The target was a bacterial 4'-phosphopantetheinyl transferase domain-containing protein.

Target sequence: MEILGVGTDIEIINSFRAKPYDGHKVLYNKIFSKAEISYCLNKNDSYASFAGKFCAKEAVIKAFKHTNLFDIISVEIINNANGEPEAFTNGNKLHCFLSISHTNDQALAFCVAYA

Starting nanobody sequence: QVQLVESGGGLVQAGGSLRLSCAASRSDLVTFDVGWYRQAPGKQRELVADITPDEITNYADSVKGRFTIARDNAKNTAYLQMNSLKPEDTAVYYCNAKHVWKPGLELWGQGTQVTVSS

Here is the predicted structure of the unmutated complex.
């Protein structure tokens, strides 16, 4: 296994609470897929979940810099049956390890791209 | 690295029009509020207009009805249409981008001169 890149991102969850989905739907739909929005809105803390998925998208883009993967909307973060995040572009699973964590205040994601 | 580049400034007679453009390189401005500021000699830099990703606009009172801000996501560009120009609109105009979720992440262009003669 060859490591092709790493990426990380950290976000302030309150930044997302201050610009919530209600009243900012155009913004959210430019960044998150319908599936991602539905997932996050069903969580007990929706904005920790949104911040987490945004972190994950940013971390993936940073880890895949070598492939010219660029649009944050084109990276979709979907949780599998075990609740683990996986990254997709155009319906294809990206070859990476991805982890998301948060406190009450901040979300963080870490991504390792592999061959 | 994202870089903002302004264009469209110049010399124009009072009553005339100019269209300023602000283009971002390498990256999508979709997560940014985009704005235009201006600074005349001896004065503080002031907000002229801004536009959110949801296309909500805000204008300084001095330009309402004369200036229109817009963004074109396909071209990764923001525009300031300046009509009915007055000598007091003479200034250096700066494009600004502020990230909607990353506090403190703010980008500035180099500025473009607009001169309105009597």
């Amino acid at each position: 296994m060859e490591i092709l890149g790493v990426g990380t991102d950290i976000e302030i969850i309150n930044s997302f609470r201050a610009k919530p989905y209600d009243g900012h739907k155009v913004l959210y739909n430019k960044i998150f897929s319908k599936a991602e929005i539905s997932y996050c809105l069903n969580k007990n803390d929706s904005y920790a979940s949104f911040a987490g998925k945004f972190c994950a998208k940013e971390a993936v883009i940073k880890a895949f810099k070598h492939t010219n993967l660029f649009d944050i909307i084109s990276v979709e973060i979907i949780n599998n049956a075990n609740g683990e995040p996986e990254a997709f572009t155009n319906g294809n699973k990206l070859h990476c390890f991805l982890s998301i964590s948060h406190t009450n205040d901040q979300a963080l994601a870490f991504c390792v791209a592999y061959a | 690295q994202v870089q903002l580049v302004e264009s469209g400034g110049g010399l124009v007679q009072a009553g005339g029009s100019l269209r300023l453009s602000c283009a971002a390189s390498r990256s999508d401005l979709v997560t940014f509020d985009v704005g235009w500021y201006r600074q005349a000699p001896g004065k503080q830099r002031e907000l002229v207009a801004d536009i959110t990703p949801d296309e909500i606009t805000n204008y300084a009172d001095s330009v309402k009805g004369r200036f229109t801000i817009a963004r074109d996501n396909a071209k990764n560009t923001a525009y300031l249409q300046m009509n009915s120009l007055k000598p007091e609109d003479t200034a250096v105009y700066y494009c600004n981008a502020k990230h909607v979720w990353k506090p403190g992440l703010e980008l500035w262009g180099q500025g473009t001169q607009v001169t309105v003669s009597s």

Nothing here was measured, and every structure and binding effect is a computational prediction.

The first trial swapped K to G at position 102, in the binder's CDR3. The lysine had formed salt bridges with target D9, E11 and E58 and rested against target F54. The predicted interface was far worse than that of the starting design, which remained the running best. The variant could not be placed reliably on the target. Most likely the acidic cluster needed a positive partner, though glycine may also have loosened the loop.

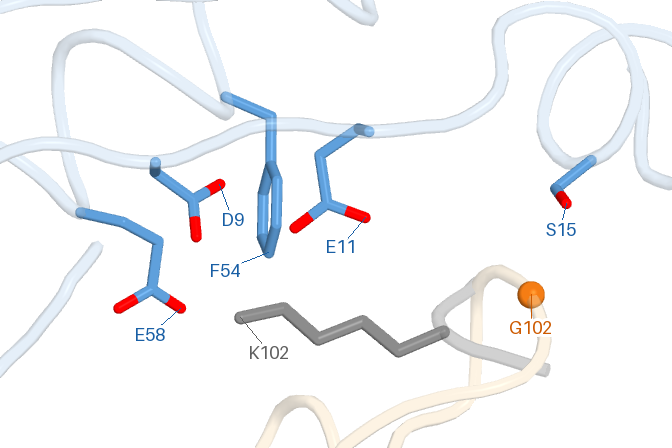
K to G at position 102, with the old side chain in gray, the new residue in orange and target D9, E11, S15, F54 and E58 in blue. Dashes in these pictures mark polar contacts in a single prediction; only those that persist from model to model count as bonds in the text.

The second trial swapped T to L at position 31, in CDR1, where threonine had touched target I31. This change boosted predicted binding and was carried forward. Leucine kept that contact and also reached target F54, so a nonpolar side chain probably suited this hydrophobic patch better than one bearing a hydroxyl.

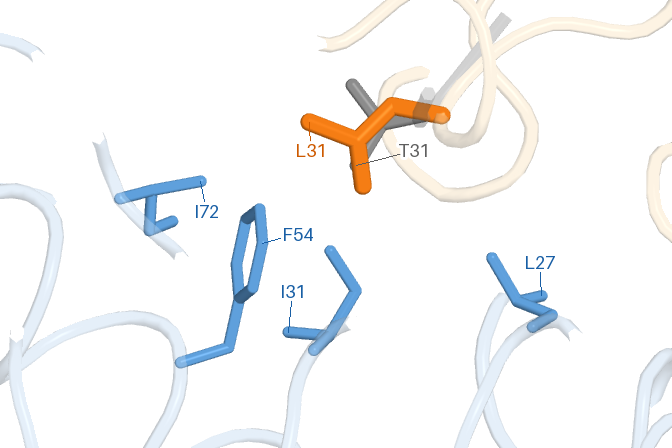
T to L at position 31, with target L27, I31, F54 and I72.

Next came two CDR1 swaps, L to F at position 31 and D to N at position 33. The leucine had sat against target I31 and F54, while the aspartate paired with target K19. Together they were expected to weaken the complex greatly, and neither was kept. No dependable pose emerged. The ring may have been too bulky, or the neutral amide a poor substitute in a salt bridge, but the two effects could not be separated.

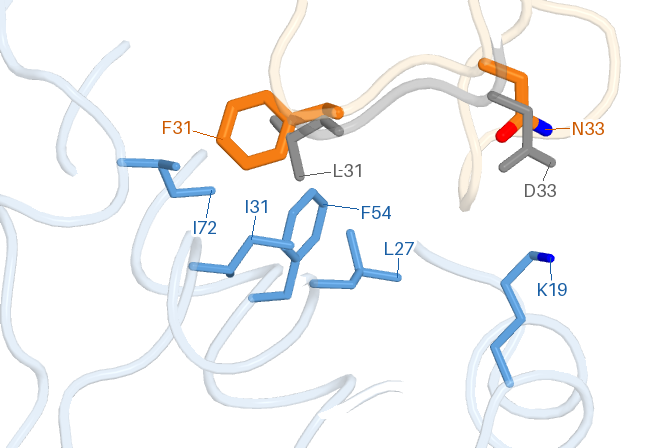
L to F at position 31 and D to N at position 33, with target K19, I31 and F54.

The fourth trial swapped P to F at position 53 in CDR2 and P to K at position 103 in CDR3. These prolines had touched target L27 and I12, respectively. The pair severely weakened the modelled interaction and was dropped. Phenylalanine still met target L27, but lysine only grazed target S15, and the binder lost its salt bridge to target K19 and contacts with target H24 and the V26 backbone. Such scattered losses suggested that the loops had shifted.

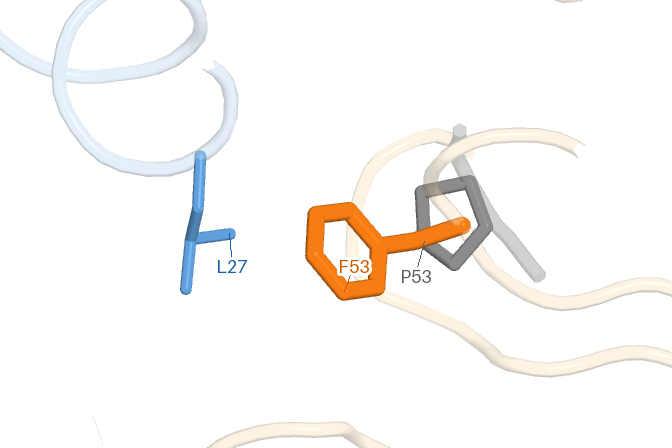
P to F at position 53 beside target L27, with the old binder laid onto the new pose.

The fifth trial combined L to I at position 31 with D to T at position 54, in CDR2. The leucine had contacted target I31 and F54; the aspartate had touched target H24 and V26 and hydrogen-bonded to the target backbone at K25 and V26. This variant lost much of its predicted affinity and was set aside. Isoleucine retained both partners, whereas threonine kept only its packing against target V26. Contacts with target K19 and I12 also went, and binder K102 came near the like-charged target K62. The missing backbone bonds made position 54 the likelier cause, although it was not tested alone.

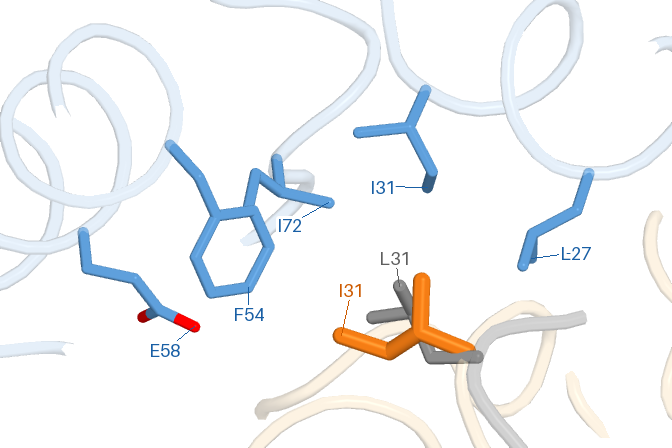
L to I at position 31, with target L27, I31, F54, E58 and I72.

The sixth trial swapped D to Q at position 33, V to G at position 100 and W to Y at position 101. The aspartate had paired with target K19, and in CDR3 the valine had touched target K19 and L27. The tryptophan had nestled among target S15, F16, L27, Y28, I31, F32 and F54, its backbone bonded to S15. Computed binding trailed far behind that of the running best, which stood. There was no trustworthy pose, but removing a charge and shrinking two hydrophobic side chains plausibly took away too much at once.

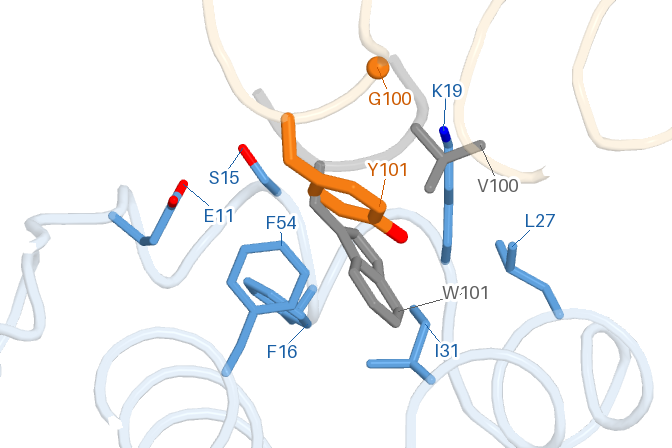
W to Y at position 101 and V to G at position 100, with target S15, F16, K19, L27, I31 and F54.

The seventh trial swapped D to E at position 28, a CDR1 residue lying near the likewise negative target D71. The predicted interface was about equal to that of the running best, so the swap was not adopted. The longer side chain reached target I73 but remained close to D71, perhaps adding too little to matter while the repulsion persisted.

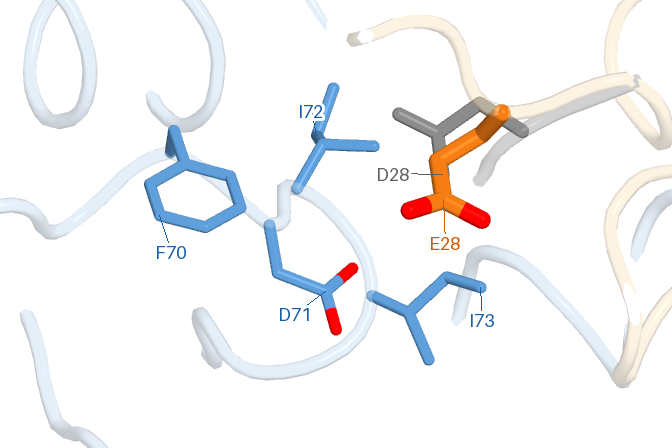
D to E at position 28, with target F70, D71, I72 and I73.

Next door in CDR1, the eighth trial swapped S to N at position 27, where serine had made no lasting contact. The change did not appreciably alter predicted binding and was left out. Asparagine brushed target F70 and D71, and binder D28 no longer sat close to that acid. This edge of the interface apparently contributed little in that arrangement.

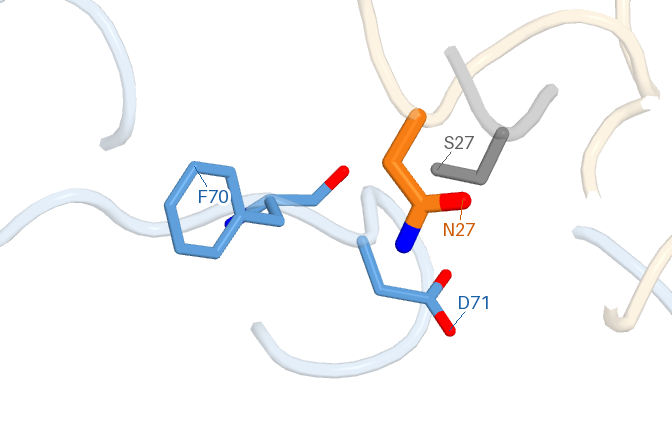
S to N at position 27, with target F70 and D71.

The ninth trial brought together D to E at position 28, P to G at position 53 and I to Y at position 56. The aspartate had been near target D71 and the proline against target L27, while the CDR2 isoleucine had no regular partner. The combination was expected to strengthen the complex, and all three swaps entered the running best.

Binder E28, still near a like charge, now packed against target D71 and I72 and hydrogen-bonded to the I72 backbone. The backbone of binder G53 bonded to target K30, while binder Y56 remained unengaged. Binder D54 gained a hydrogen bond to target H24 and contact with L27, and binder V30 reached target I31. Glycine may have let CDR2 settle closer, but this trial alone could not assign the credit.

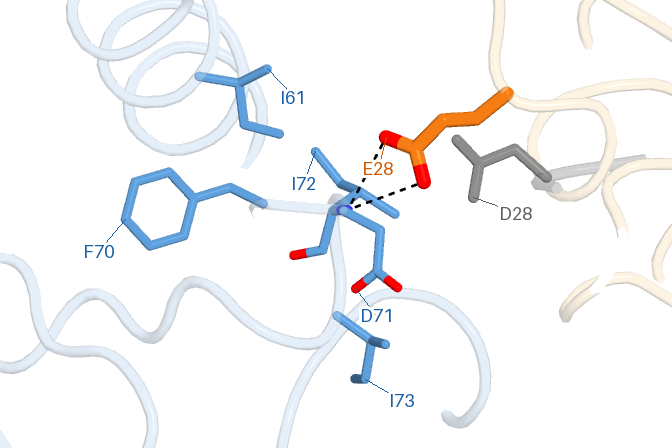
D to E at position 28, with target I61, F70, D71, I72 and I73.

The tenth trial swapped E to Y at position 28, replacing the glutamate that lay against target D71 and I72. The variant roughly kept its predicted affinity, and glutamate stayed. Tyrosine only skimmed target E58, while binder L31 picked up target I72. Relief from repulsion may have offset the lost hydrogen bond, or this position simply mattered little.

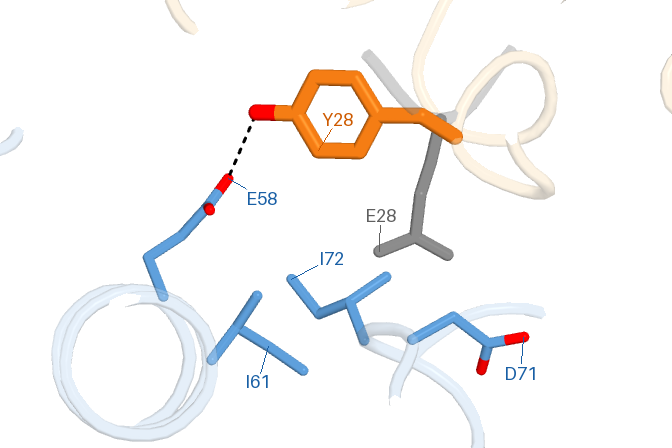
E to Y at position 28, with target E58, I61, D71 and I72.

The eleventh trial swapped E to G at position 28, L to N at position 31 and H to T at position 99. The glutamate had engaged target D71 and I72, the leucine target I31 and F54, and the CDR3 histidine that same F54. Modelled binding fell far short of the running best, and the swaps were discarded. No convincing pose was found. A polar amide facing the hydrophobic patch was a reasonable suspect, though either other swap could have contributed.

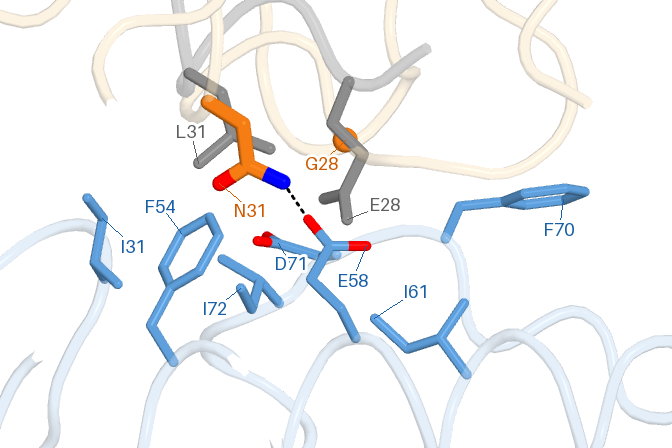
L to N at position 31 and E to G at position 28, with target I31, F54, D71 and I72.

The twelfth trial swapped V to G at position 30, D to P at position 33 and G to L at position 53. The CDR1 valine had touched target K30 and I31, the aspartate by now scarcely met target K19, and the glycine backbone had bonded to target K30. The predicted interface was far poorer, leaving the running best unchanged. Without a reliable pose, contacts could not explain this, but moving glycine and proline in or out could have reshaped both loops.

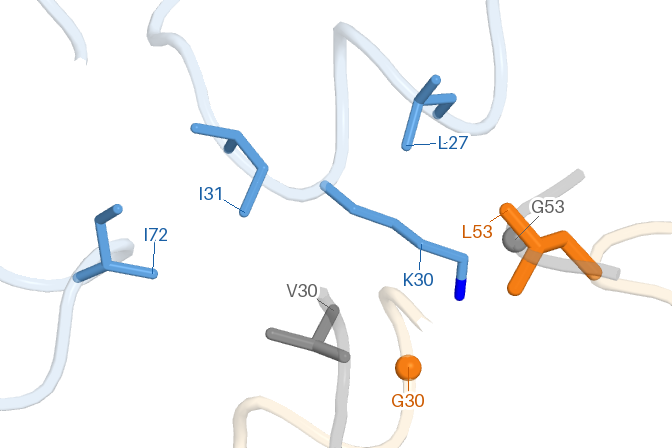
G to L at position 53 and V to G at position 30, with target L27, K30, I31 and I72.

The thirteenth trial swapped E to W at position 55 in CDR2, where glutamate had lain against target K30 and formed a salt bridge with it. This change sharply impaired predicted binding and was not kept. Tryptophan packed against target V26 and K30, and binder Y56 bonded to the backbone of target G23. However, the salt bridge vanished, along with the hydrogen bonds from binder G53 to target K30 and from binder D54 to target H24. Extra bulk apparently could not replace that polar network.

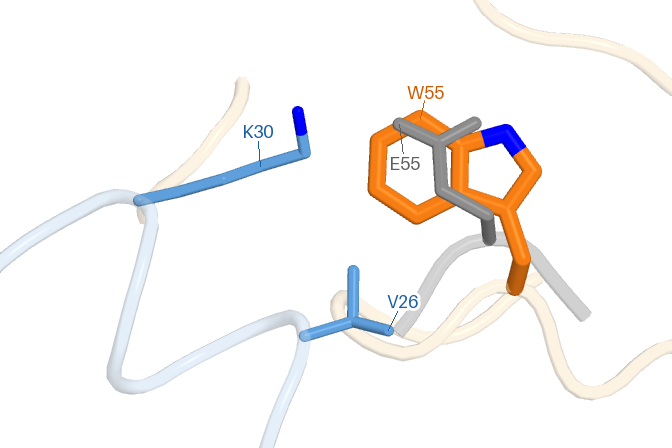
E to W at position 55, with target V26 and K30.

The fourteenth trial swapped L to V at position 31, opposite target I31 and F54. It was expected to leave the complex about as stable, and leucine was retained. Valine held both contacts, although binder V30 lost touch with target I31. Since valine is about the size of the original threonine, the earlier gain here probably owed more to nonpolar character than to length.

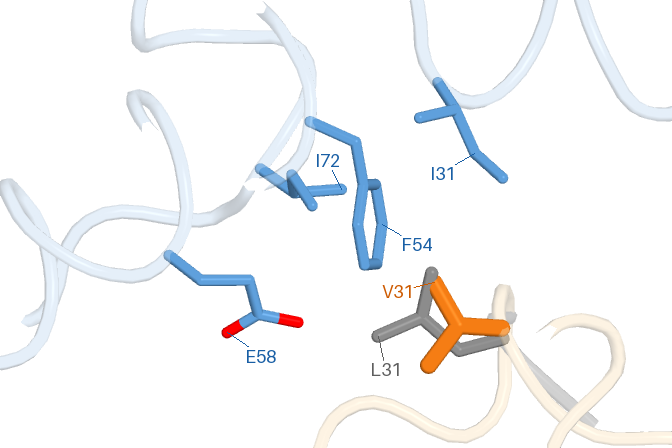
L to V at position 31, with target I31, F54, E58 and I72.

The fifteenth trial paired E to D at position 55 with W to F at position 101. The glutamate had bridged to target K30, and the tryptophan had occupied the hydrophobic site around target F16, L27, Y28, I31, F32 and F54. The pair strengthened the modelled interaction and became part of the running best. Aspartate preserved the salt bridge. Phenylalanine kept the backbone bond to target S15 and most of the packing, losing target F32 and gaining K19. Binder L31 also reached target I72, while binder V30 lost target I31. Smaller side chains of similar chemistry may have seated more comfortably, though neither swap was isolated.

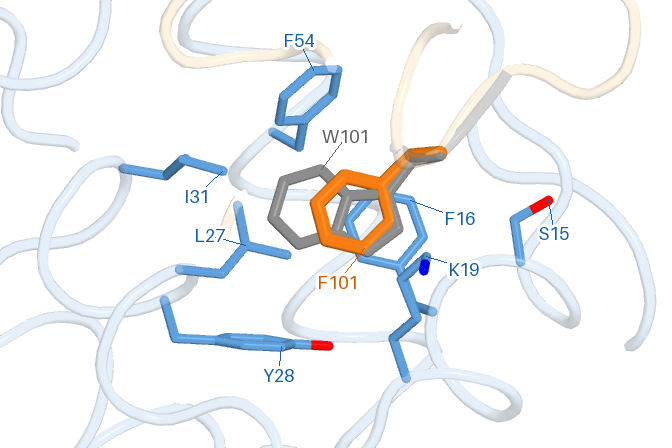
W to F at position 101, with target S15, F16, K19, L27, Y28, I31 and F54.

The sixteenth trial swapped G to P at position 53, restoring the starting residue where the glycine backbone had bonded to target K30. The variant lost a great deal of predicted affinity, so glycine stayed. Proline touched target L27 again but lacked that bond. Binder D54 lost its hydrogen bond to target H24 and its packing against L27, and binder L31 lost target I72, although binder V100 gained target K19. This single swap supported a role for glycine in the ninth trial's gain, probably through a backbone shape that proline could not adopt.

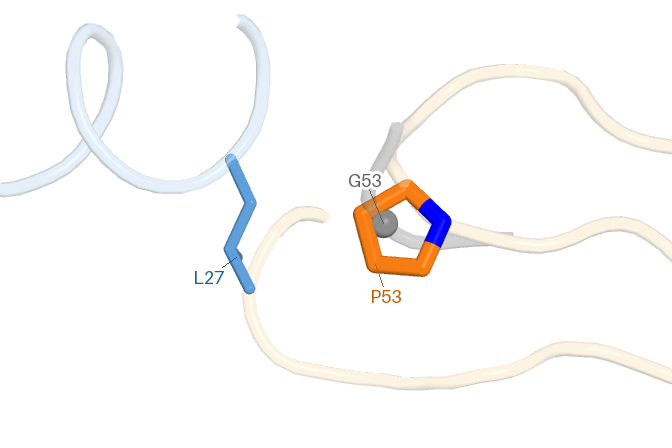
G to P at position 53, with target L27.

The best design overall came from the fifteenth trial, with a confidently modelled interface and far better predicted binding than the start. It carried D to E at position 28, T to L at position 31, P to G at position 53, E to D at position 55, I to Y at position 56 and W to F at position 101.

Final sequence: QVQLVESGGGLVQAGGSLRLSCAASRSELVLFDVGWYRQAPGKQRELVADITGDDYTNYADSVKGRFTIARDNAKNTAYLQMNSLKPEDTAVYYCNAKHVFKPGLELWGQGTQVTVSS

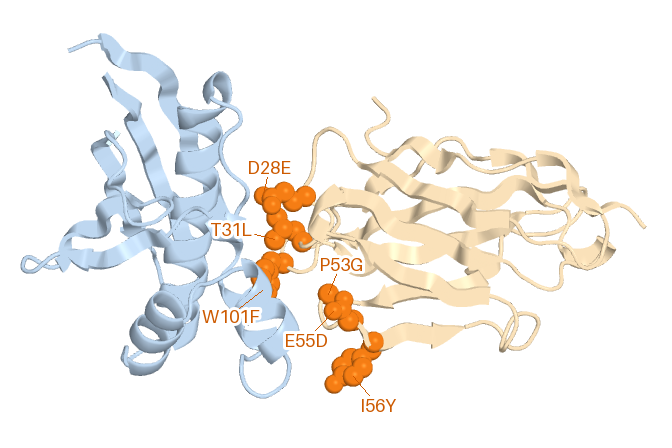
The whole final complex, with the target in pale blue, the binder in pale orange and the side chains that differ from the start as orange spheres.

Taken together, the predictions favored a hydrophobic center flanked by matched charges. They favored an aromatic residue at binder position 101, phenylalanine in the best design, among target F16, L27, Y28, I31 and F54, with leucine or valine at binder position 31 against target I31 and F54. Binder position 102 called for lysine facing target D9 and E11, and binder position 55 for an acid facing target K30. In CDR2 they also favored glycine at 53 and, less directly, aspartate at 54 to bond with the target backbone. Binder positions 27 and 28 tolerated the single swaps tried. The clearest things to avoid were stripping the side chain from binder position 102, putting a bulky aromatic at 55 and stiffening 53 with proline. Polar or aromatic residues at binder position 31 and loss of the aspartate at 33 also looked unfavorable, though the large predicted losses there came only alongside other swaps.